The target is a tautomerase-like protein from Pseudonocardia: MGADPVMVVVRVKAPADVDPYTLEAELTRAICARPMTAELVLLPSWRRRSEGGLRRHDFVALLCAARTRSPSELTRAAEKIMGKAVRKRFGVAASAKVRPARSPEEIDAFWCSLRGTPCRL

The starting binder is an antibody Fv: VH: EVQLVESGGGLVQPGGSLRLSCATSGFTLSFYIMSWVRQPPGKALEWLGFIASQSLGGTTEYSASVKGRFSISRDNSQSILYLQMNTLRAEDSATYYCARGFLFEFHARYWGQGTSVTVSS VL: DIVMTQSPSSLAVSAGEKVTMSCKSSQSLLNEKVERNNLAWYQQKPGQSPKLLIYWAIIRASGVPDRFTGSGSGTDFTLTINGVQAEDLAVYYCKQEYTKSTFGGGTKLELK

In silico complex, binder last:
């Protein structure tokens, strides 16, 4: 069946005028068209400054594959798929980076930052 | 295919206890935030509480109306979510739903069909 | 706890009309750190389980028709249905998740 899911942070650079929800939809389309599934949550932008006409967007995602893969293999595959998709759709300067969450505390911090009040870690 | 099926509802006397089950399939239960919501006949939905994913620490939170009387737990190996209800009152009569979230409950796309609980003497 | 107040409690409209309903919170739902409002809208048709329509106050969930639009920020939120259809007969609930969670009392939509 599938491998164990991996929680990852996805960081996308795209032209500053790209709507972040269009970006979420494109990433979801690209990854779910493979033997991989994902649930992505757009993290509200914590960066407001664009550089060179590009803006960073962060997502937390839960990645699954149809077959067993290590966390690093799954992460690299998702990065390749998402990077290709954003460059095709938004230009060659666009990019995606994907990494595993660094610790359970990092995941809890993302979750707590999306609520409205501090939560116990 | 994602499925949630509640069971264990029925008639119980005031002061009694009841344990509801939510059988889950099509996903790995331990990776998701799970919540319980109830709806008294003809009345509004009422959030009861959630249990966080295992990677998010599996912590629980409860509404003030049920805190101390209800507890949420899960058996990840059997893919079953539980709601233990103690010290039941007439106002606890409702249809009880389980729902699957991800990082936030309001991203929950999947709900069970509900199970009915009636508390009367 | 955050109190969610929905209005009107019910309304009746003809098919094809525009419908607007309100949800007010007792505290701001805007998380200023991330510039997002922790508010969702749910639809519950008679005899059915709730269905997610809108999250982050404005984002349409997958599969939800584009006639449904969420708007607002802070303490005041609006769900708009542009061109109501017969299948939209339901009770609509807002829900905050800024701290714990709270549903509003619901707005019942009836068609004439």
């Amino acid at each position: 069946m599938g491998a164990d899911p991996v929680m990852v942070v996805v960081r996308v650079k795209a032209p500053a005028d790209v709507d972040p929800y269009t970006l979420e939809a494109e990433l979801t389309r690209a990854i779910c068209a493979r033997p991989m599934t994902a649930e992505l949550v757009l993290l509200p932008s914590w960066r407001r400054r664009s550089e060179g006409g590009l803006r960073r967007h962060d997502f937390v995602a839960l990645l699954c594959a149809a077959r067993t893969r290590s966390p690093s293999e799954l992460t690299r595959a998702a990065e390749k798929i998402m990077g290709k998709a954003v460059r095709k759709r938004f230009g060659v300067a666009a990019s995606a980076k994907v990494r595993p969450a660094r610790s359970p505390e990092e995941i809890d911090a993302f979750w707590c930052s999306l609520r409205g009040t501090p939560c116990r870690l | 295919e994602v499925q949630l099926v509640e069971s264990g509802g029925g008639l119980v006397q005031p002061g009694g206890s009841l344990r509801l089950s939510c059988a889950t399939s099509g996903f790995t239960l331990s990776f998701y935030i799970m919540s319980w919501v109830r709806q008294p006949p003809g009345k509004a939905l009422e959030w009861l509480g959630f249990i966080a994913s295992q990677s998010l620490g599996g912590t629980t939170e409860y509404s003030a109306s049920v805190k101390g009387r209800f507890s949420i737990s899960r058996d990840n190996s059997q893919s079953i979510l539980y709601l233990q209800m103690n010290t039941l009152r007439a106002e606890d009569s409702a249809t009880y739903y389980c729902a699957r979230g991800f990082l936030f409950e309001f991203h929950a796309r999947y709900w069970g069909q509900g199970t009915s609980v009636t508390v009367s003497s | 706890d955050i109190v969610m107040t929905q209005s009107p409690s019910s309304l009746a409209v003809s098919a094809g009309e525009k419908v607007t309903m309100s949800c007010k919170s007792s505290q701001s739902l805007l998380n200023e750190k991330v510039e997002r409002n922790n508010l969702a809208w749910y639809q519950q048709k008679p005899g059915q389980s709730p269905k997610l329509l809108i999250y982050w106050a404005i984002i349409r969930a997958s599969g939800v028709p584009d006639r449904f639009t969420g708007s607002g920020s802070g303490t005041d939120f609006t769900l708009t249905i542009n061109g109501v259809q017969a299948e939209d007969l339901a009770v609509y609930y807002c829900k905050q998740e800024y701290t714990k969670s709270t549903f509003g009392g619901g707005t019942k939509l009836e068609l004439k």

The site combines a helix carrying W111, L114 and R115, strands carrying E39, V41, V60 and L62, and outlying residues such as P5, Y21 and P44. Target residues have no prefix, while H: and L: mark the binder's heavy and light chains, each numbered sequentially. Every structure here, and every verdict on binding, comes from computation rather than measurement. Each mutant is built on and compared with the reference, the best design so far.

What does H:F50Q + H:L56Y do? Framework residue H:F50 rests against W111, and H:L56 in CDR-H2 touches I107, D108 and W111.

Prediction: This mutant is expected to be a weaker binder, so the start remains the reference. Its pose is too uncertain to read. Disturbing the hydrophobic cover on W111 may be the cost, but neither edit can be singled out.

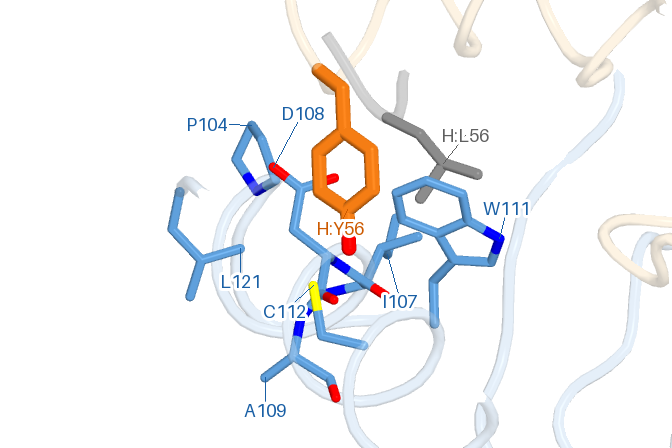
H:L56Y laid onto the earlier pose near I107, D108 and W111, with the old side chain gray, the new one orange and target residues blue. Each close-up shows one of several predicted models, with close polar atoms joined by dashes; some don't hold up in repeat predictions, and the text doesn't count them.

How about H:F102L? This CDR-H3 ring lies against E39, V41, A61 and L62.

Prediction: Expected binding is about the same, and the reference stays. Leucine keeps only the E39 contact, while L:E35 gains a salt bridge to R47. The ring seems dispensable despite its broad reach.

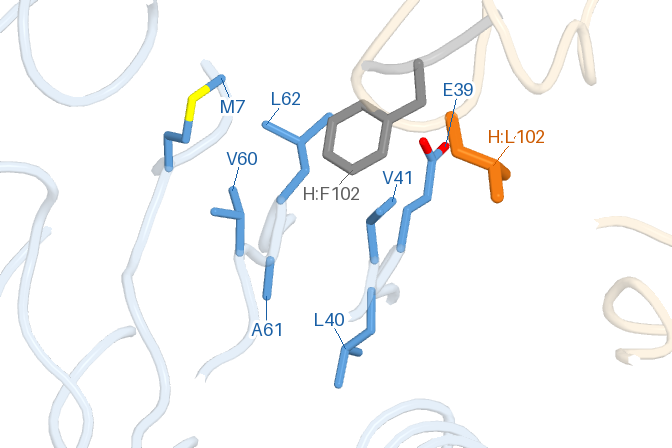
H:F102L beside E39, V41, A61 and L62.

What happens with H:F31Y + L:N38Y? In CDR-H1, H:F31 touches P5; in CDR-L1, L:N38 hydrogen-bonds to the L114 backbone.

Prediction: A stronger binder is expected, and both edits enter the reference. H:Y31 reaches L62 as well as P5. L:Y38 bonds to the backbones of L114 and R115 and leans on R115. The pose shifts, bringing H:F104 onto M7, V60 and I107, while H:F50 leaves W111, H:F102 leaves L62 and H:E61 loses its salt bridge to R115. Either tyrosine, or the new seating, could explain the gain.

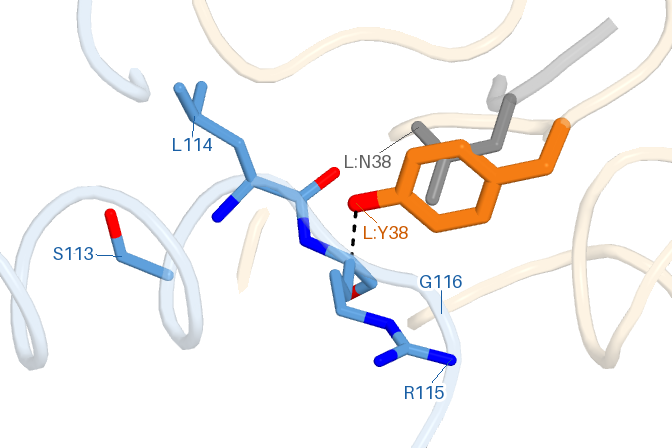
L:N38Y with S113, L114, R115 and G116.

Does H:T28H change anything? The threonine, in CDR-H1, sits against P5.

Prediction: The mutant is expected to be a stronger binder and becomes the reference. Histidine keeps P5 and adds a hydrogen bond to the A3 backbone. Its polar ring probably reaches further along the target's N-terminal loop than threonine can.

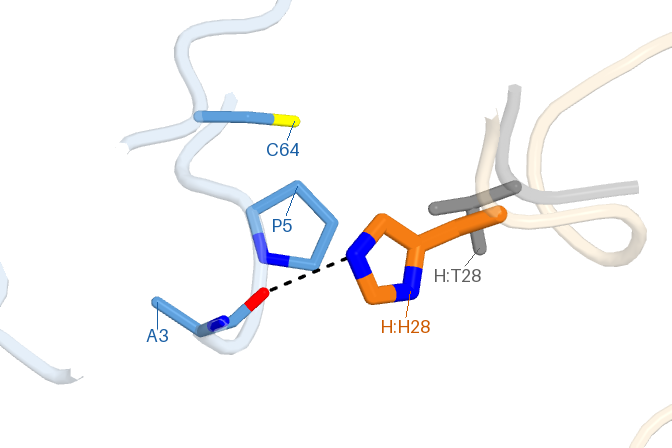
H:T28H near A3, P5 and C64.

What comes of H:A52Q + H:F104L? H:A52 in CDR-H2 only grazes L121, while H:F104 in CDR-H3 nestles among M7, V60, I107, F110, W111 and L114.

Prediction: Together they are expected to make a stronger binder, and both carry forward. H:Q52 just brushes W111, and H:L104 retains F110 and L114. Elsewhere, H:L56 picks up D108 and L:Y55 meets Y21. A smaller side chain at H:104 may let the surrounding loops settle, though the edits' contributions cannot be separated.

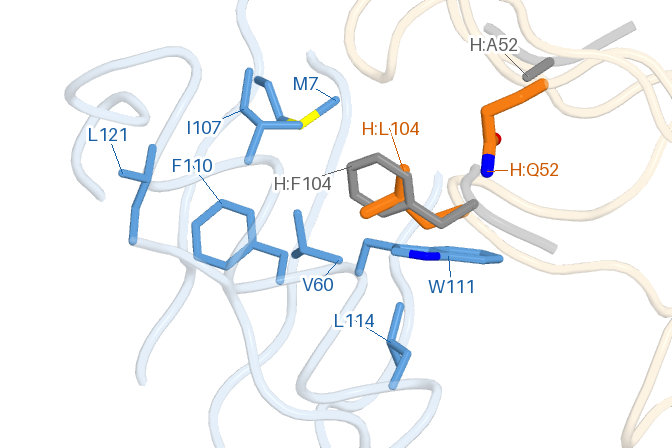
H:A52Q + H:F104L with V60, F110, W111, L114 and L121.

What about H:R109K, at a CDR-H3 position with no lasting target contact?

Prediction: Binding is expected to hold about level, so the reference keeps arginine. Lysine also stays clear of the target, and L:Y55 slips off Y21. Keeping the charge at a position off the interface plausibly changes little.

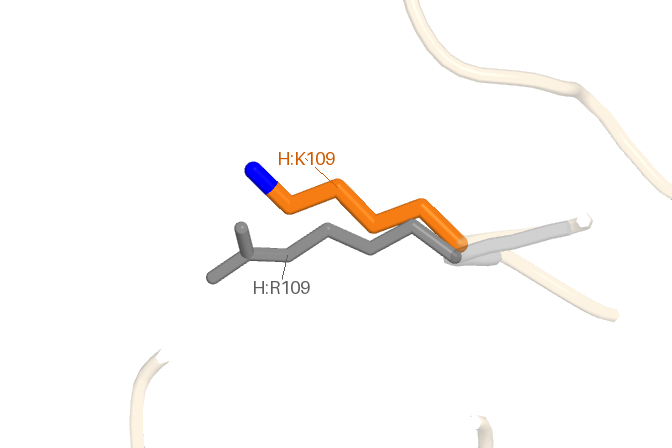
H:R109K, with no target residue close enough to draw.

How does L:N31S + L:V34F fare? In CDR-L1, L:N31 hydrogen-bonds to the backbones of R115 and G116, and L:V34 touches P44 and G116.

Prediction: This is expected to be a much weaker binder, and it is dropped. Serine loses those bonds and merely skims G116. Phenylalanine adds W46 and S113 to valine's contacts, while H:L104 loses F110. The extra packing apparently cannot replace the backbone bonds, or the ring itself may crowd the loop.

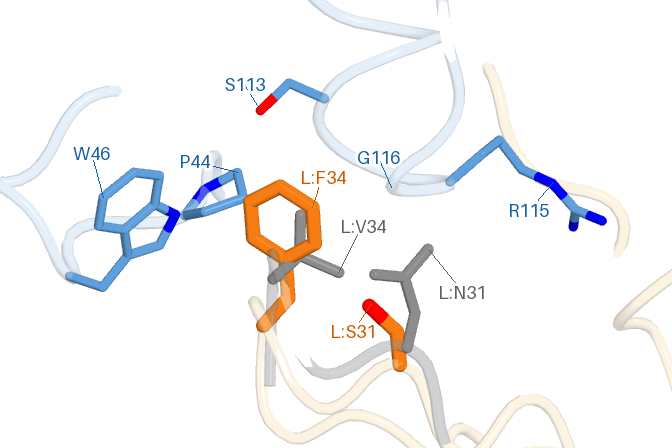
L:N31S + L:V34F among P44, W46, S113, R115 and G116.

Where does H:H28T + H:L56M lead? In the current reference, H:H28 lies against M1 and P5, and H:L56 against D108 and W111.

Prediction: The expectation is a weaker binder, so neither edit stays. Threonine touches P5 but not M1, while methionine keeps leucine's partners. H:L104 also loses F110, and L:Y55 loses Y21. Undoing the earlier histidine gain is a likely cause, although methionine may contribute.

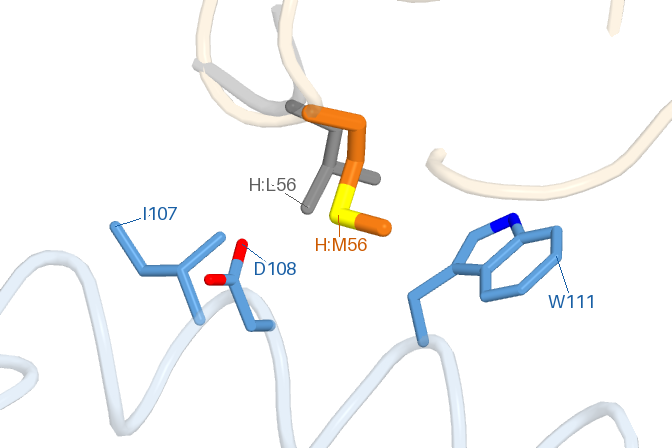
H:L56M next to I107, D108 and W111.

And H:H28L by itself, replacing that same histidine on M1 and P5?

Prediction: Leucine is expected to give a weaker binder, and histidine stays. Like threonine, it reaches only P5, and the same F110 and Y21 contacts vanish. Hydrophobic bulk alone seems a poor substitute for histidine's flat, polar ring.

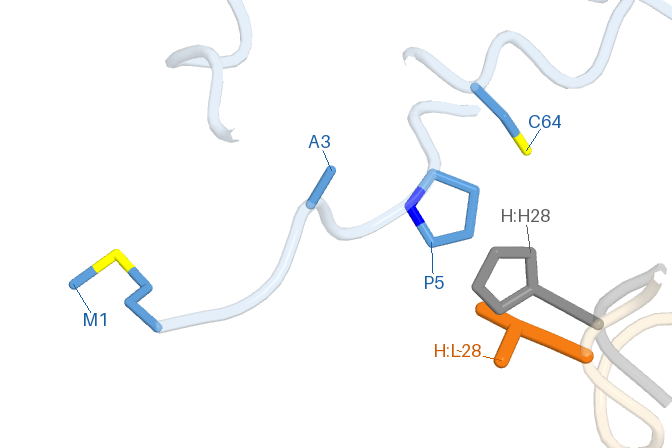
H:H28L near M1, A3 and P5.

What follows from H:L104M + L:W56V? H:L104 contacts F110 and L114, and L:W56 in CDR-L2 rests on Y21.

Prediction: The reference stands, as this mutant is expected to be a weaker binder. Methionine touches V60, F110 and W111, with a backbone hydrogen bond to W111, but leaves L114. Valine hardly reaches Y21. Also gone are the packing of H:Y32 on E39 and L:R36 on P44, and the bond from L:Y38 to R115. Removing the broad ring beside Y21 could be responsible, but neither edit is tested alone.

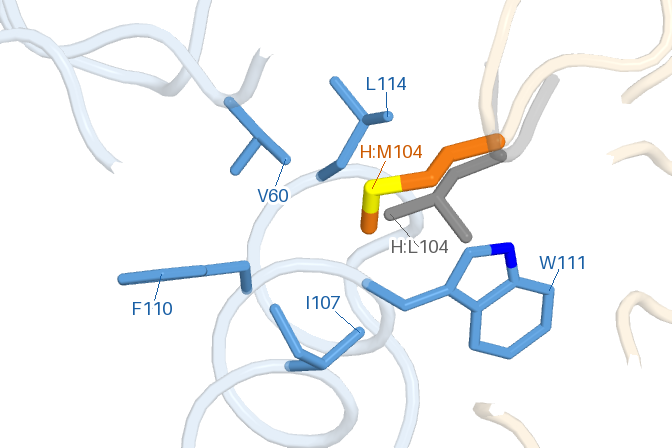
H:L104M with V60, F110, W111 and L114.

What is the effect of H:F106L? This CDR-H3 phenylalanine leans on W111 and R115.

Prediction: A comparable binder is expected, and the edit is not kept. Leucine makes only glancing contact with R115, and L:Y55 leaves Y21. The ring's packing appears to contribute little.

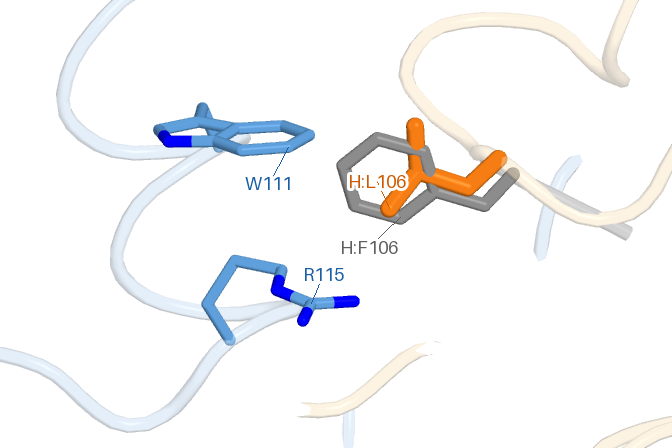
H:F106L beside W111 and R115.

How does H:F102Q turn out? By now, this phenylalanine only grazes E39 and V41.

Prediction: It is expected to be a stronger binder and takes over as the reference. Glutamine has no steady partner on the target, but neighbouring H:L103 gains E39 and V41. Removing an underused ring may give that leucine room. Since H:F102L is neutral in the starting design, polarity or the changed pose may matter too. H:L104 loses F110 and L:Y55 loses Y21 here as well, so those losses alone do not signal a weaker design.

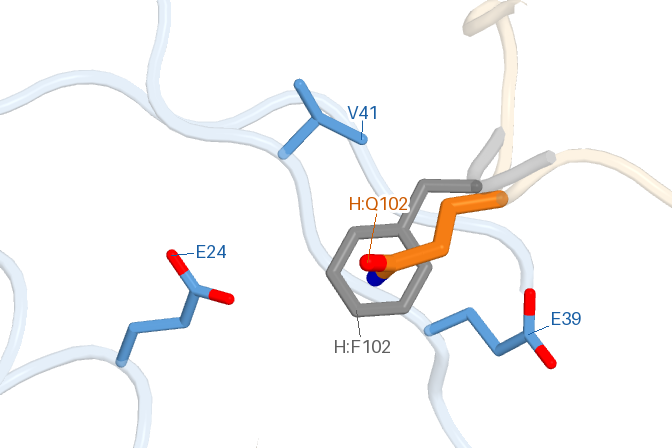
H:F102Q near E24, E39 and V41.

What does L:Y98R bring? This CDR-L3 residue hydrogen-bonds to R115 through its own backbone.

Prediction: No real change in binding is expected, and tyrosine remains. Arginine makes the same bond, which presumably depends little on the side chain.

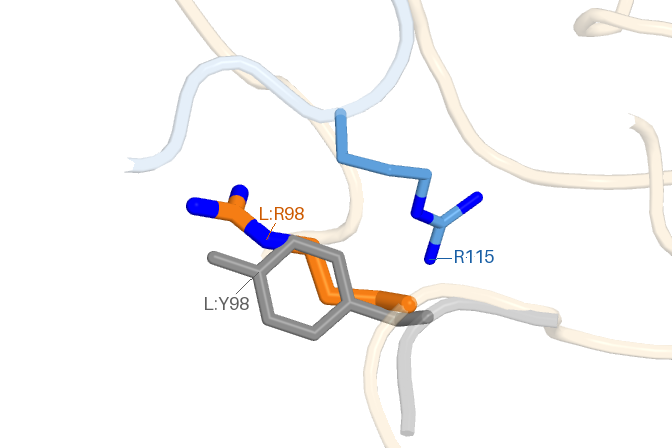
L:Y98R alongside R115.

What if the edits are H:L103I + L:E97R? In CDR-H3, H:L103 contacts M7, E39, V41, A61 and L62; in CDR-L3, the L:E97 backbone bonds to R115.

Prediction: A far weaker binder is expected, and both edits are discarded. Isoleucine trades E39 and V41 for V60, and arginine bonds to the L114 backbone instead of R115. H:F106 and L:Y98 also lose R115. New contacts from H:E61 to R115, H:Q102 to L40 and H:L104 to F110 do not compensate. A positive charge near R115 may be unwelcome, and isoleucine's branching may fit the strands poorly; either could dominate.

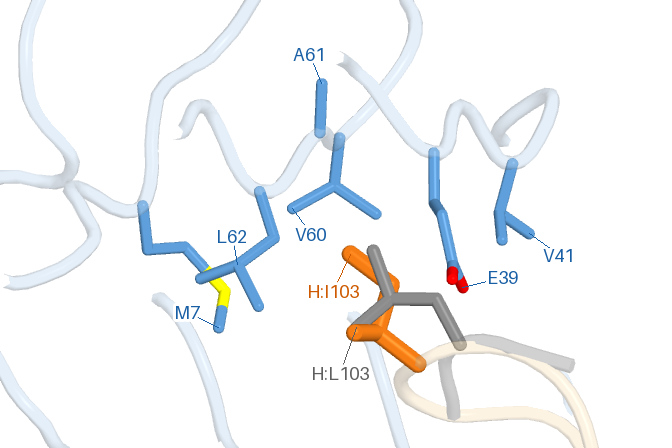
H:L103I among M7, E39, V41, V60, A61 and L62.

How does the design respond to H:L56D, where leucine lies against D108 and W111?

Prediction: This mutant is expected to be a weaker binder, so leucine stays. Aspartate gives up the W111 packing and puts a negative charge near D108, which probably repels it.

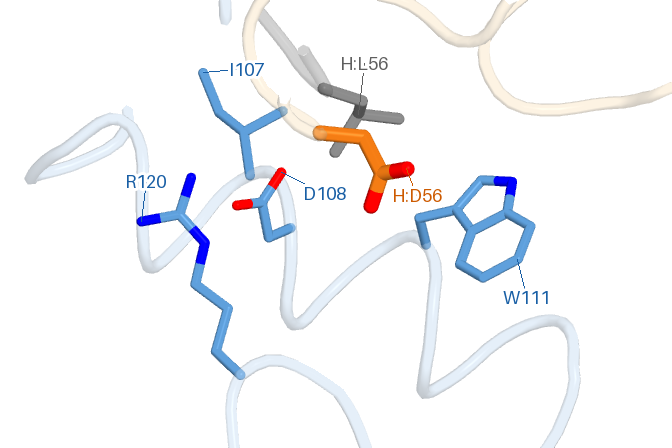
H:L56D near I107, D108, W111 and R120.

What results from H:R100L? This CDR-H3 arginine forms a salt bridge with E39.

Prediction: The edit is expected to yield a weaker binder and is set aside. Leucine finds no stable contact. H:R109 takes up a salt bridge to E39, and H:Q102 replaces H:L103 against V41. The substitute bridge apparently does not make up for the original arrangement.

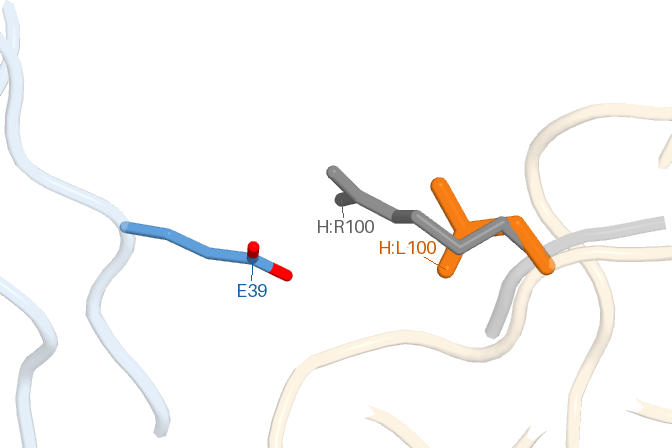
H:R100L with E39.

The best design overall carries H:T28H + H:F31Y + H:A52Q + H:F102Q + H:F104L + L:N38Y: VH: EVQLVESGGGLVQPGGSLRLSCATSGFHLSYYIMSWVRQPPGKALEWLGFIQSQSLGGTTEYSASVKGRFSISRDNSQSILYLQMNTLRAEDSATYYCARGQLLEFHARYWGQGTSVTVSS VL: DIVMTQSPSSLAVSAGEKVTMSCKSSQSLLNEKVERNYLAWYQQKPGQSPKLLIYWAIIRASGVPDRFTGSGSGTDFTLTINGVQAEDLAVYYCKQEYTKSTFGGGTKLELK

It is expected to be a much stronger binder than the start, though its modelled interface is only moderately certain.

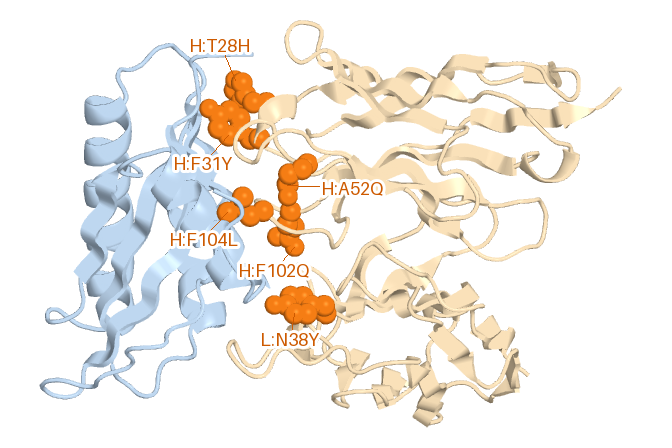
The whole final complex, with the target pale blue, the binder pale orange and side chains that differ from the start as orange spheres.

So what does this target want? Along the strands, the predictions favor arginine at H:100 to pair with E39, leucine at H:103 to cover the surface around V41 and L62, and glutamine over phenylalanine at H:102. The N-terminal loop suits histidine at H:28 better than threonine or leucine. On the helix, they favor leucine at H:56 against W111, and hydrogen-bonding side chains at L:31 and L:38 for the backbone around L114 and R115. Support for H:Y31, H:Q52, H:L103, H:L104, L:N31 and L:Y38 comes only from paired edits, while H:106, H:109 and L:98 tolerate the substitutions tried.

The predictions argue against an acid beside D108 or removing the charge at H:100. Less directly, they disfavor a positive charge at L:97 near R115, a shorter L:31 combined with a bulky L:34, and stripping the aromatic ring from L:56 beside Y21.